Fitting a minibinder to a putative quinol monooxygenase

The binder covers a mostly helical patch on a putative quinol monooxygenase from Chromatiaceae, where hydrophobic side chains lie between charged ones and a loop borders one end. All structures and outcomes here come from computation, and none has been measured.

Target: MILFSLHVLVSPKVRGDFLRGIGALLEPTRVAPGCLDCRLYGDVEDADAYLLIARWNTQAELDSYLGSKAGARLVAAMELALAPPVIRFDEIAHSGGLEVIEAARRARGLVQDWPGDGSEEPA

Starting binder: SLYELYKQNKKEFRKAAKEYEESGKKEVEVEVYDSDLGEYITFTISKDNEEALMILFFILLDEDDDN

Predicted structure:
């Protein structure tokens, strides 16, 4: 799985137009072959900052998307940034959930049975 | 809004954007009608104008609609 992350700063002057434009790219990206999800986030501590996250099943499918018309539009959106955007393509070697937190806390003696513990932790 | 200015002047913006891309000029000026002001204004297309970059992006998004 490939994680794509795009961090952009957008001035208040064009924020509404930016959200309209990049918002139009989200559904075409989500339906592209190999796209597992695509979502745009705002930073609550910085109204100028936005994060686009997309997860891709395979590198080959991501490469095909990046070479497509939809990919060219995404690249064009990067040029709207106030400063050079921060772009990451990360291959995910390991994916974990809540068990990661529980394991770390258990190793430090911080995990105890939850109140009303009728649950059995799955293996 | 910038999107409304774009929609009202699509042909003029497309012509200016094409000139900008093909000429290699640092700036291209275009006269566009601003319905809120009721008059024409001069709009500058350049890499240093974030509103111009937004206009170029709207043009790119609309390319499939140009037929």
């Amino acid at each position: 799985m490939i994680l794509f992350s795009l961090h952009v700063l957008v001035s208040p002057k064009v924020r509404g137009d930016f959200l309209r434009g990049i918002g139009a790219l989200l559904e075409p990206t989500r339906v592209a072959p190999g796209c597992l999800d695509c979502r745009l986030y705002g930073d609550v501590e910085d109204a100028d900052a936005y994060l686009l996250i997309a997860r891709w099943n395979t590198q080959a499918e991501l490469d095909s998307y990046l070479g497509s018309k939809a990919g060219a539009r995404l690249v064009a959106a990067m040029e709207l940034a106030l400063a050079p955007p921060v772009i990451r393509f990360d291959e995910i070697a390991h994916s974990g959930g809540l068990e990661v937190i529980e394991a770390a806390r258990r190793a430090r003696g911080l995990v105890q049975d939850w109140p009303g513990d009728g649950s059995e932790e799955p293996a | 809004s910038l999107y409304e200015l774009y929609k009202q002047n699509k042909k003029e913006f497309r012509k200016a954007a094409k000139e900008y891309e093909e000429s290699g000029k640092k700036e291209v000026e275009v006269e566009v009608y601003d319905s809120d002001l009721g008059e024409y204004i001069t709009f500058t297309i350049s890499k240093d104008n974030e509103e111009a970059l937004m206009i170029l992006f709207f043009i790119l998004l609309d390319e499939d609609d140009d037929n």

The binder's third helix lies along this patch. At one end, Glu50 hydrogen-bonds to the target's Ser11. In the middle, Met54, Phe57 and Leu61 cover target residues including Phe18, Gly21, Leu25 and Leu80. At the other end, Asp64 forms salt bridges with the target's Lys69 and Arg73. From the first helix, Leu2 and Tyr3 meet the target's Asp17. Throughout, positions 1 to 3 and 50 to 66 are the binder's, and other numbered residues are the target's. The starting design is the first running best.

In the first trial, would you expect E50W+F58Y to improve, impair or maintain binding? It likely impairs it. Glu50 bonds to Ser11 and rests on Val14, while Phe58 lies against Asp17. The variant cannot be placed reliably on the target. Tryptophan may be too bulky beside the loop, but the two edits cannot be judged separately.

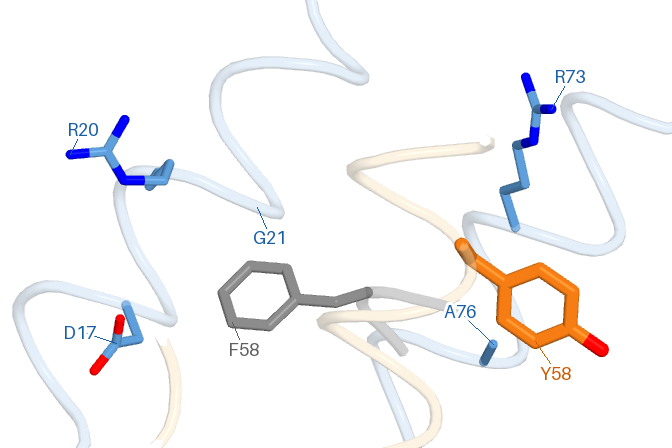
F58Y laid onto the earlier pose, with the old side chain gray, the new one orange, and target residues including Asp17, Arg20 and Gly21 blue. These views use one predicted model apiece and draw its polar contacts as dashes; the description keeps to bonds found in a majority of the models.

Were the binder to carry F57W, how would it fare against the running best? Likely about the same. Phe57 covers Gly21, Leu25, Ala76, Ala77 and Leu80. Tryptophan keeps Gly21 and Ala77, trades the others for Phe18, Ile22 and Ala81, and hydrogen-bonds to the backbone of Arg73. Gains and losses seem to balance, and Phe57 stays.

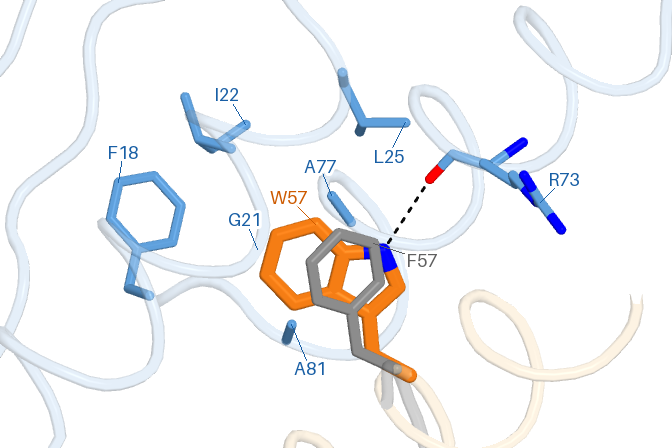
F57W with the target's Phe18, Gly21, Ile22, Arg73 and Ala77.

Does E50G do anything to binding? Yes, it is predicted to weaken it, and no dependable pose emerges. Glycine has no side chain to reach Ser11 or Val14, and its flexibility may also loosen the helix.

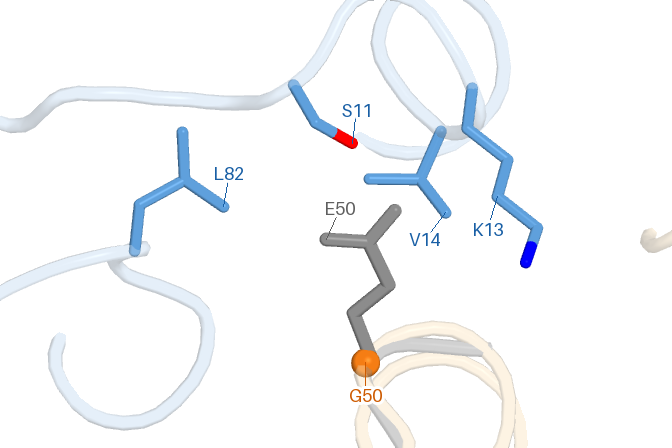
E50G laid onto the earlier pose, near the target's Ser11, Lys13 and Val14.

Should F57L improve, impair or maintain binding? It likely impairs it, leaving the binder's placement uncertain. Leucine is hydrophobic but smaller than either ring tried here. The small Gly21 and Ala77 of the target presumably leave a hollow that a broad aromatic side chain fills better.

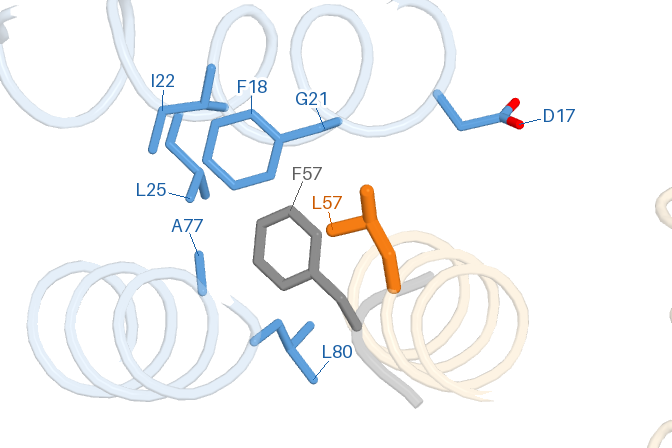
F57L with the target's Gly21, Leu25, Ala77 and Leu80.

How would a binder with F58N compare with the running best? Likely worse. Phe58 lies against the charged Asp17, so a polar replacement looks reasonable, yet the variant finds no reliable pose. The ring may supply packing that asparagine cannot.

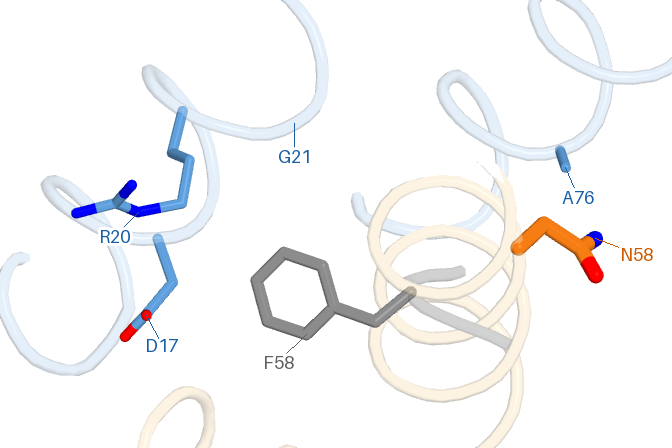
F58N laid onto the earlier pose, near the target's Asp17, Arg20 and Gly21.

Does E51R+F57M change binding at all? Yes, it is expected to weaken it, and the pose is uncertain. Glu51 rests against Lys13, where arginine would bring like charges together, and methionine removes the ring over Gly21 and Ala77. Either could be responsible.

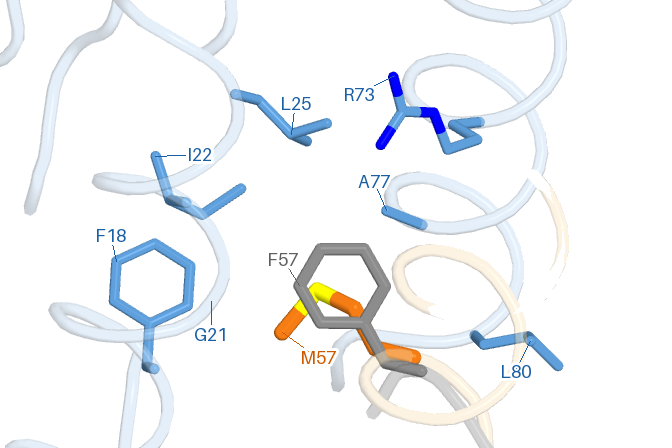
F57M with the target's Gly21, Leu25, Ala77 and Leu80.

Is M54Y likely to improve, impair or maintain binding? The prediction is an improvement. Met54 touches Asp17, Phe18 and Leu80. Tyrosine retains these and reaches Val14, while the binder's Leu60 gains a backbone hydrogen bond with Arg73. The larger, stiffer side chain probably fills this mostly hydrophobic site more fully. M54Y joins the running best.

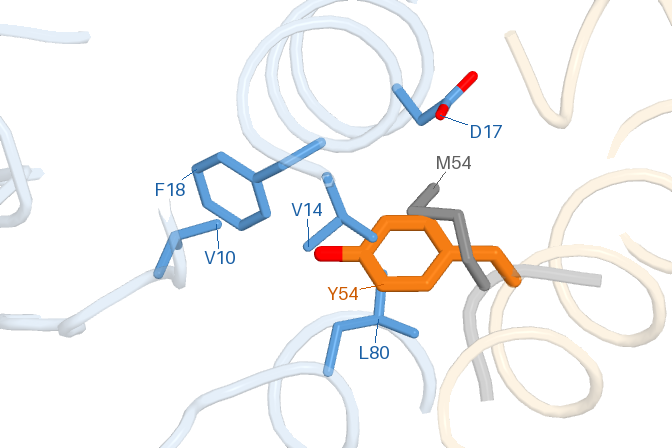
M54Y with the target's Val14, Asp17, Phe18 and Leu80.

With L61F, how would the binder fare? Likely far worse than the running best. Leu61 fits against Gly21, Leu25 and Arg73, whereas the phenylalanine variant has no trustworthy pose. A rigid ring may be too large for this spot.

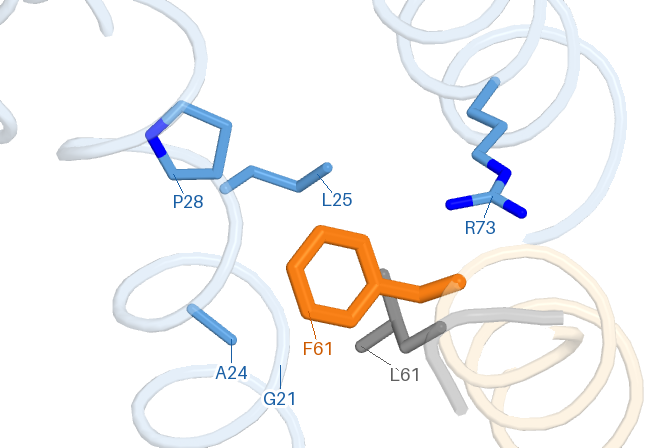
L61F with the target's Gly21, Leu25 and Arg73.

Does L2H+Y54H affect binding? Yes, predicted binding falls sharply, and the binder cannot be placed with confidence. Leu2 leans on Asp17, and Tyr54 covers Val14, Phe18 and Leu80. The smaller, more polar histidine may suit that hydrophobic surface poorly, though the edit at position 2 could contribute too.

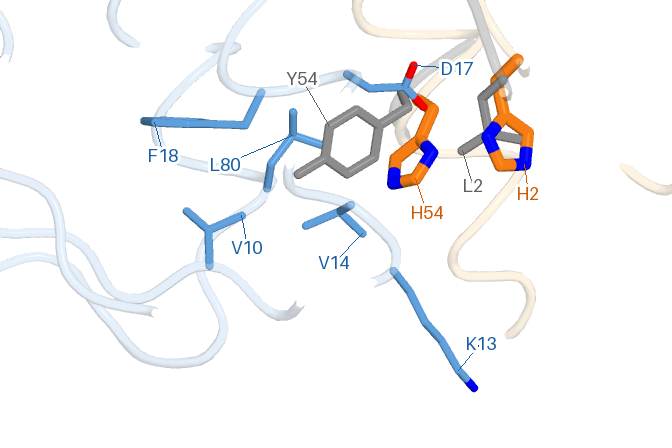
Y54H and L2H with the target's Lys13, Val14, Asp17 and Phe18.

Would you expect L61I to improve, impair or maintain binding? It likely maintains it. Isoleucine keeps the contact with Arg73 but gives up Gly21 and Leu25. This suggests that a leucine-sized side chain matters more here than those particular contacts. Leu61 stays.

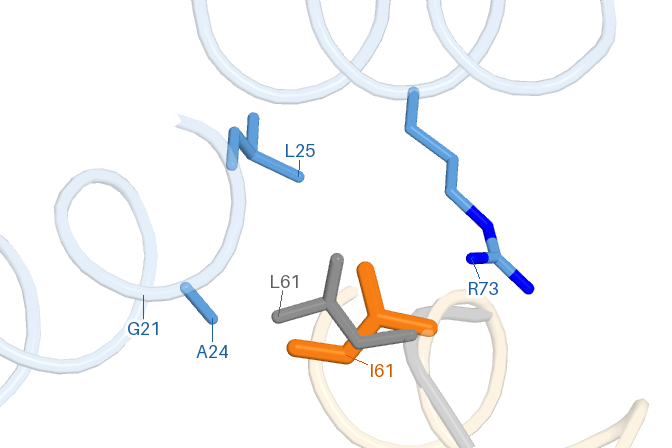
L61I with the target's Gly21, Leu25 and Arg73.

Were the binder to carry L2A+L53Q, how would it compare? Likely better than the running best. Ala2 keeps the backbone hydrogen bond to Asp17 without leucine's packing. Leu53 only grazes Glu79 and Leu80, and Gln53 similarly brushes Leu80 and Ala81. Elsewhere, Tyr54 shifts from Leu80 to Ala81, Leu60 moves from Arg73 to Ala76, and Asp64 regains a salt bridge with Arg73. The benefit may come from this reseating, but neither edit can be credited alone. Both are carried forward.

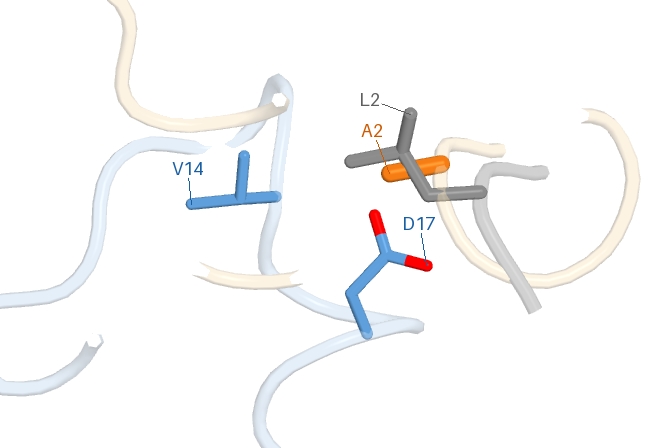
L2A with the target's Val14 and Asp17.

Does Q53R do anything to binding? Yes, it is predicted to strengthen it. Where glutamine hardly reaches the target, arginine settles against Leu80. Its long hydrocarbon stem can plausibly cover the leucine while its charged tip stays in water. Arg53 enters the running best.

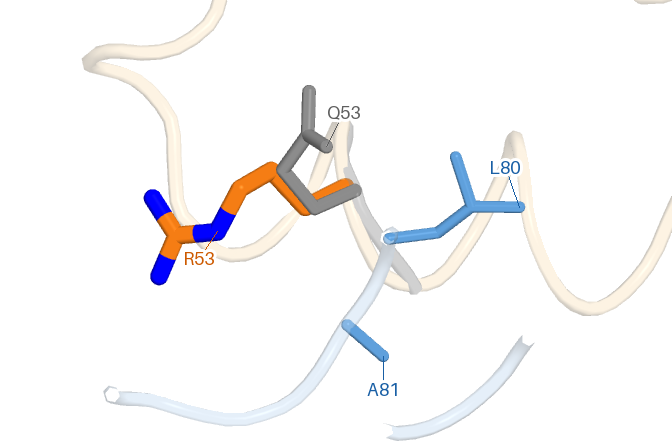
Q53R with the target's Leu80 and Ala81.

Should S1R+F57K improve, impair or maintain binding? It likely impairs it severely, and no reliable pose is found. Ser1 only skims Asp17, but Phe57 now covers Gly21, Ala76, Ala77, Leu80 and Ala81. Placing lysine's charge on that nonpolar surface is the likelier cause, although it is not tested alone.

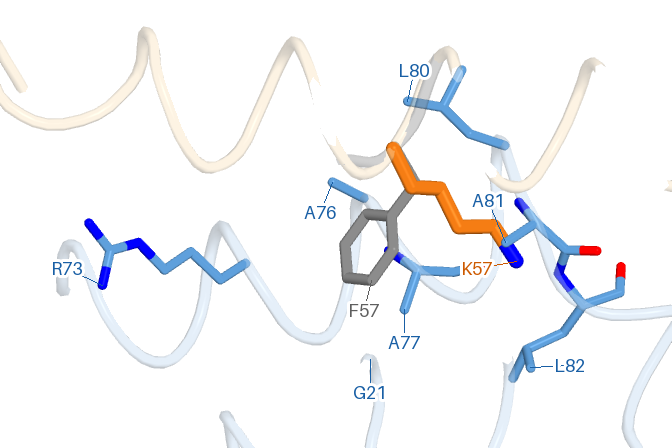
F57K laid onto the earlier pose, near the target's Gly21, Ala76, Ala77 and Leu80.

How would F58H fare against the running best? Likely far worse. Histidine replaces the packing of Phe58 on Asp17 with a hydrogen bond to the same residue. As with asparagine, a polar group seems a poor substitute for the hydrophobic ring, even when it finds a partner.

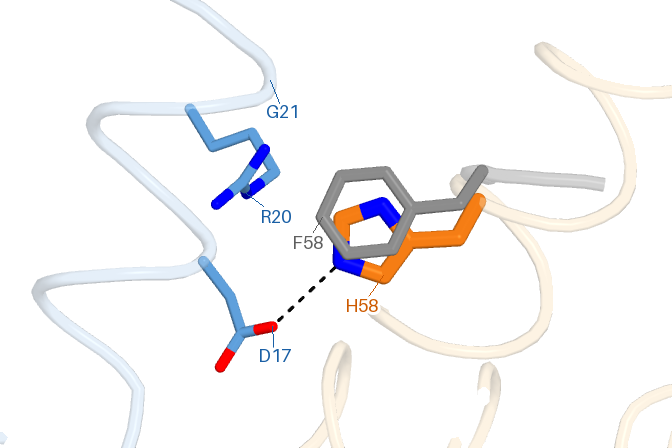
F58H with the target's Asp17, Arg20 and Gly21.

Does Y54T make any difference to binding? Yes, it is expected to weaken it greatly, leaving the pose in doubt. Tyr54 spans Val14, Asp17, Phe18 and Ala81. Threonine is probably too short to do so, and it is also less at home in a helix.

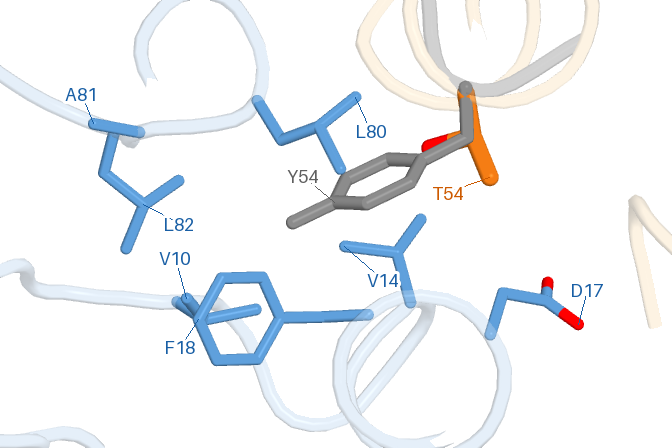
Y54T with the target's Val14, Asp17, Phe18 and Ala81.

Is E50P likely to improve, impair or maintain binding? The prediction is a large impairment. Proline loses the bond to Ser11 and only grazes Val14. Arg53 leaves Leu80, and Tyr54 and Phe57 leave Ala81, although Tyr54 regains Leu80 and Leu61 forms a backbone bond with Arg73. Together with the glycine result, this suggests that glutamate helps hold this end of the helix in place.

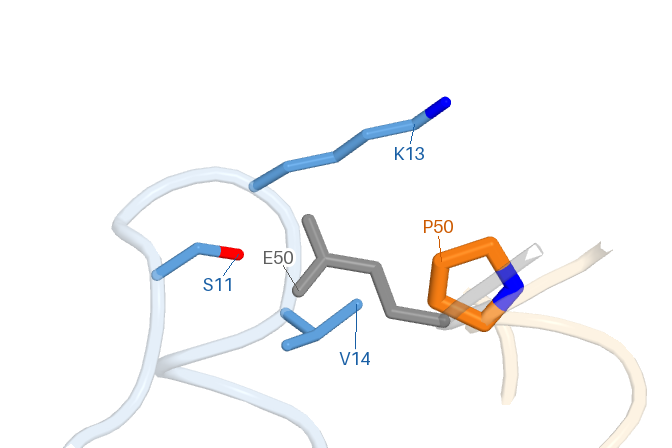
E50P with the target's Ser11, Lys13 and Val14.

Were the binder to carry L56V, how would it do? Likely far worse than the running best. Leu56 makes only glancing contact with Leu80, and valine makes no lasting contact with the target. Again Arg53 loses Leu80, Tyr54 swaps Ala81 for Leu80, and Phe57 loses Ala81. The slight contact of Leu56 hardly explains so large a drop, but valine's branching near the backbone may disturb the helix or the binder's own packing.

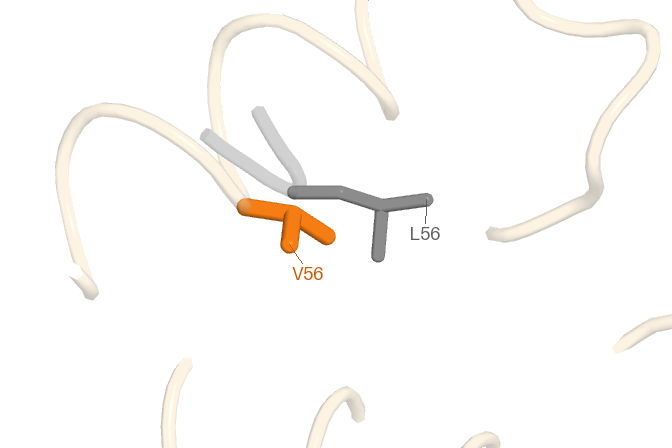
L56V, with no target residue close enough to be drawn.

Does A2Y+D64T alter binding? Yes, it is predicted to weaken it greatly. Tyr2 keeps the backbone bond to Asp17 and adds packing on Lys13, Val14 and Asp17. Thr64 hydrogen-bonds to Arg73 and rests on it, but lacks the salt bridge and the Lys69 contacts of Asp64. The binder's Asp66 pairs with Lys69 instead, Arg53 moves from Leu80 to the backbone of Glu79, and Tyr54 and Phe57 leave Ala81. The lost charge or the added bulk could be responsible, and the new contacts do not appear to compensate.

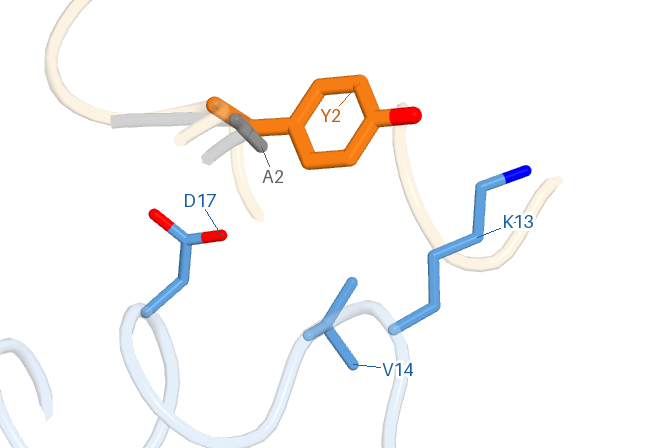
A2Y with the target's Lys13, Val14 and Asp17.

The best design overall carries L2A+L53R+M54Y. It is predicted to bind far better than the start, with a confidently modelled interface.

Final binder: SAYELYKQNKKEFRKAAKEYEESGKKEVEVEVYDSDLGEYITFTISKDNEEARYILFFILLDEDDDN

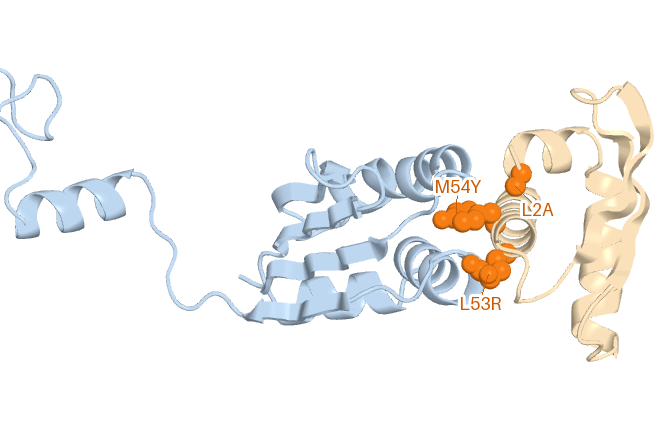
The final complex, with the target pale blue, the binder pale orange, and side chains that differ from the start as orange spheres.

For this target, the predictions favor a helix with an aromatic center. Tyrosine at binder position 54 spans the target's Val14, Asp17, Phe18 and Ala81. Phenylalanine at 57 covers Gly21 and Ala77, with tryptophan doing about as well, and phenylalanine at 58 lies against Asp17. Around this center, they favor arginine at 53 against Leu80, leucine at 56, and leucine or isoleucine at 61 beside Arg73.

At the ends, the favored design keeps Glu50 bonded to the target's Ser11 and sets Asp64 and Asp65 against its basic Arg73. Alanine suffices at position 2, where the bond to Asp17 comes from the backbone, though the evidence for positions 2 and 64 comes only from paired edits. The predictions argue against glycine or proline at 50, small side chains at 54, valine at 56, nonaromatic ones at 57, polar ones at 58 and a bulky ring at 61.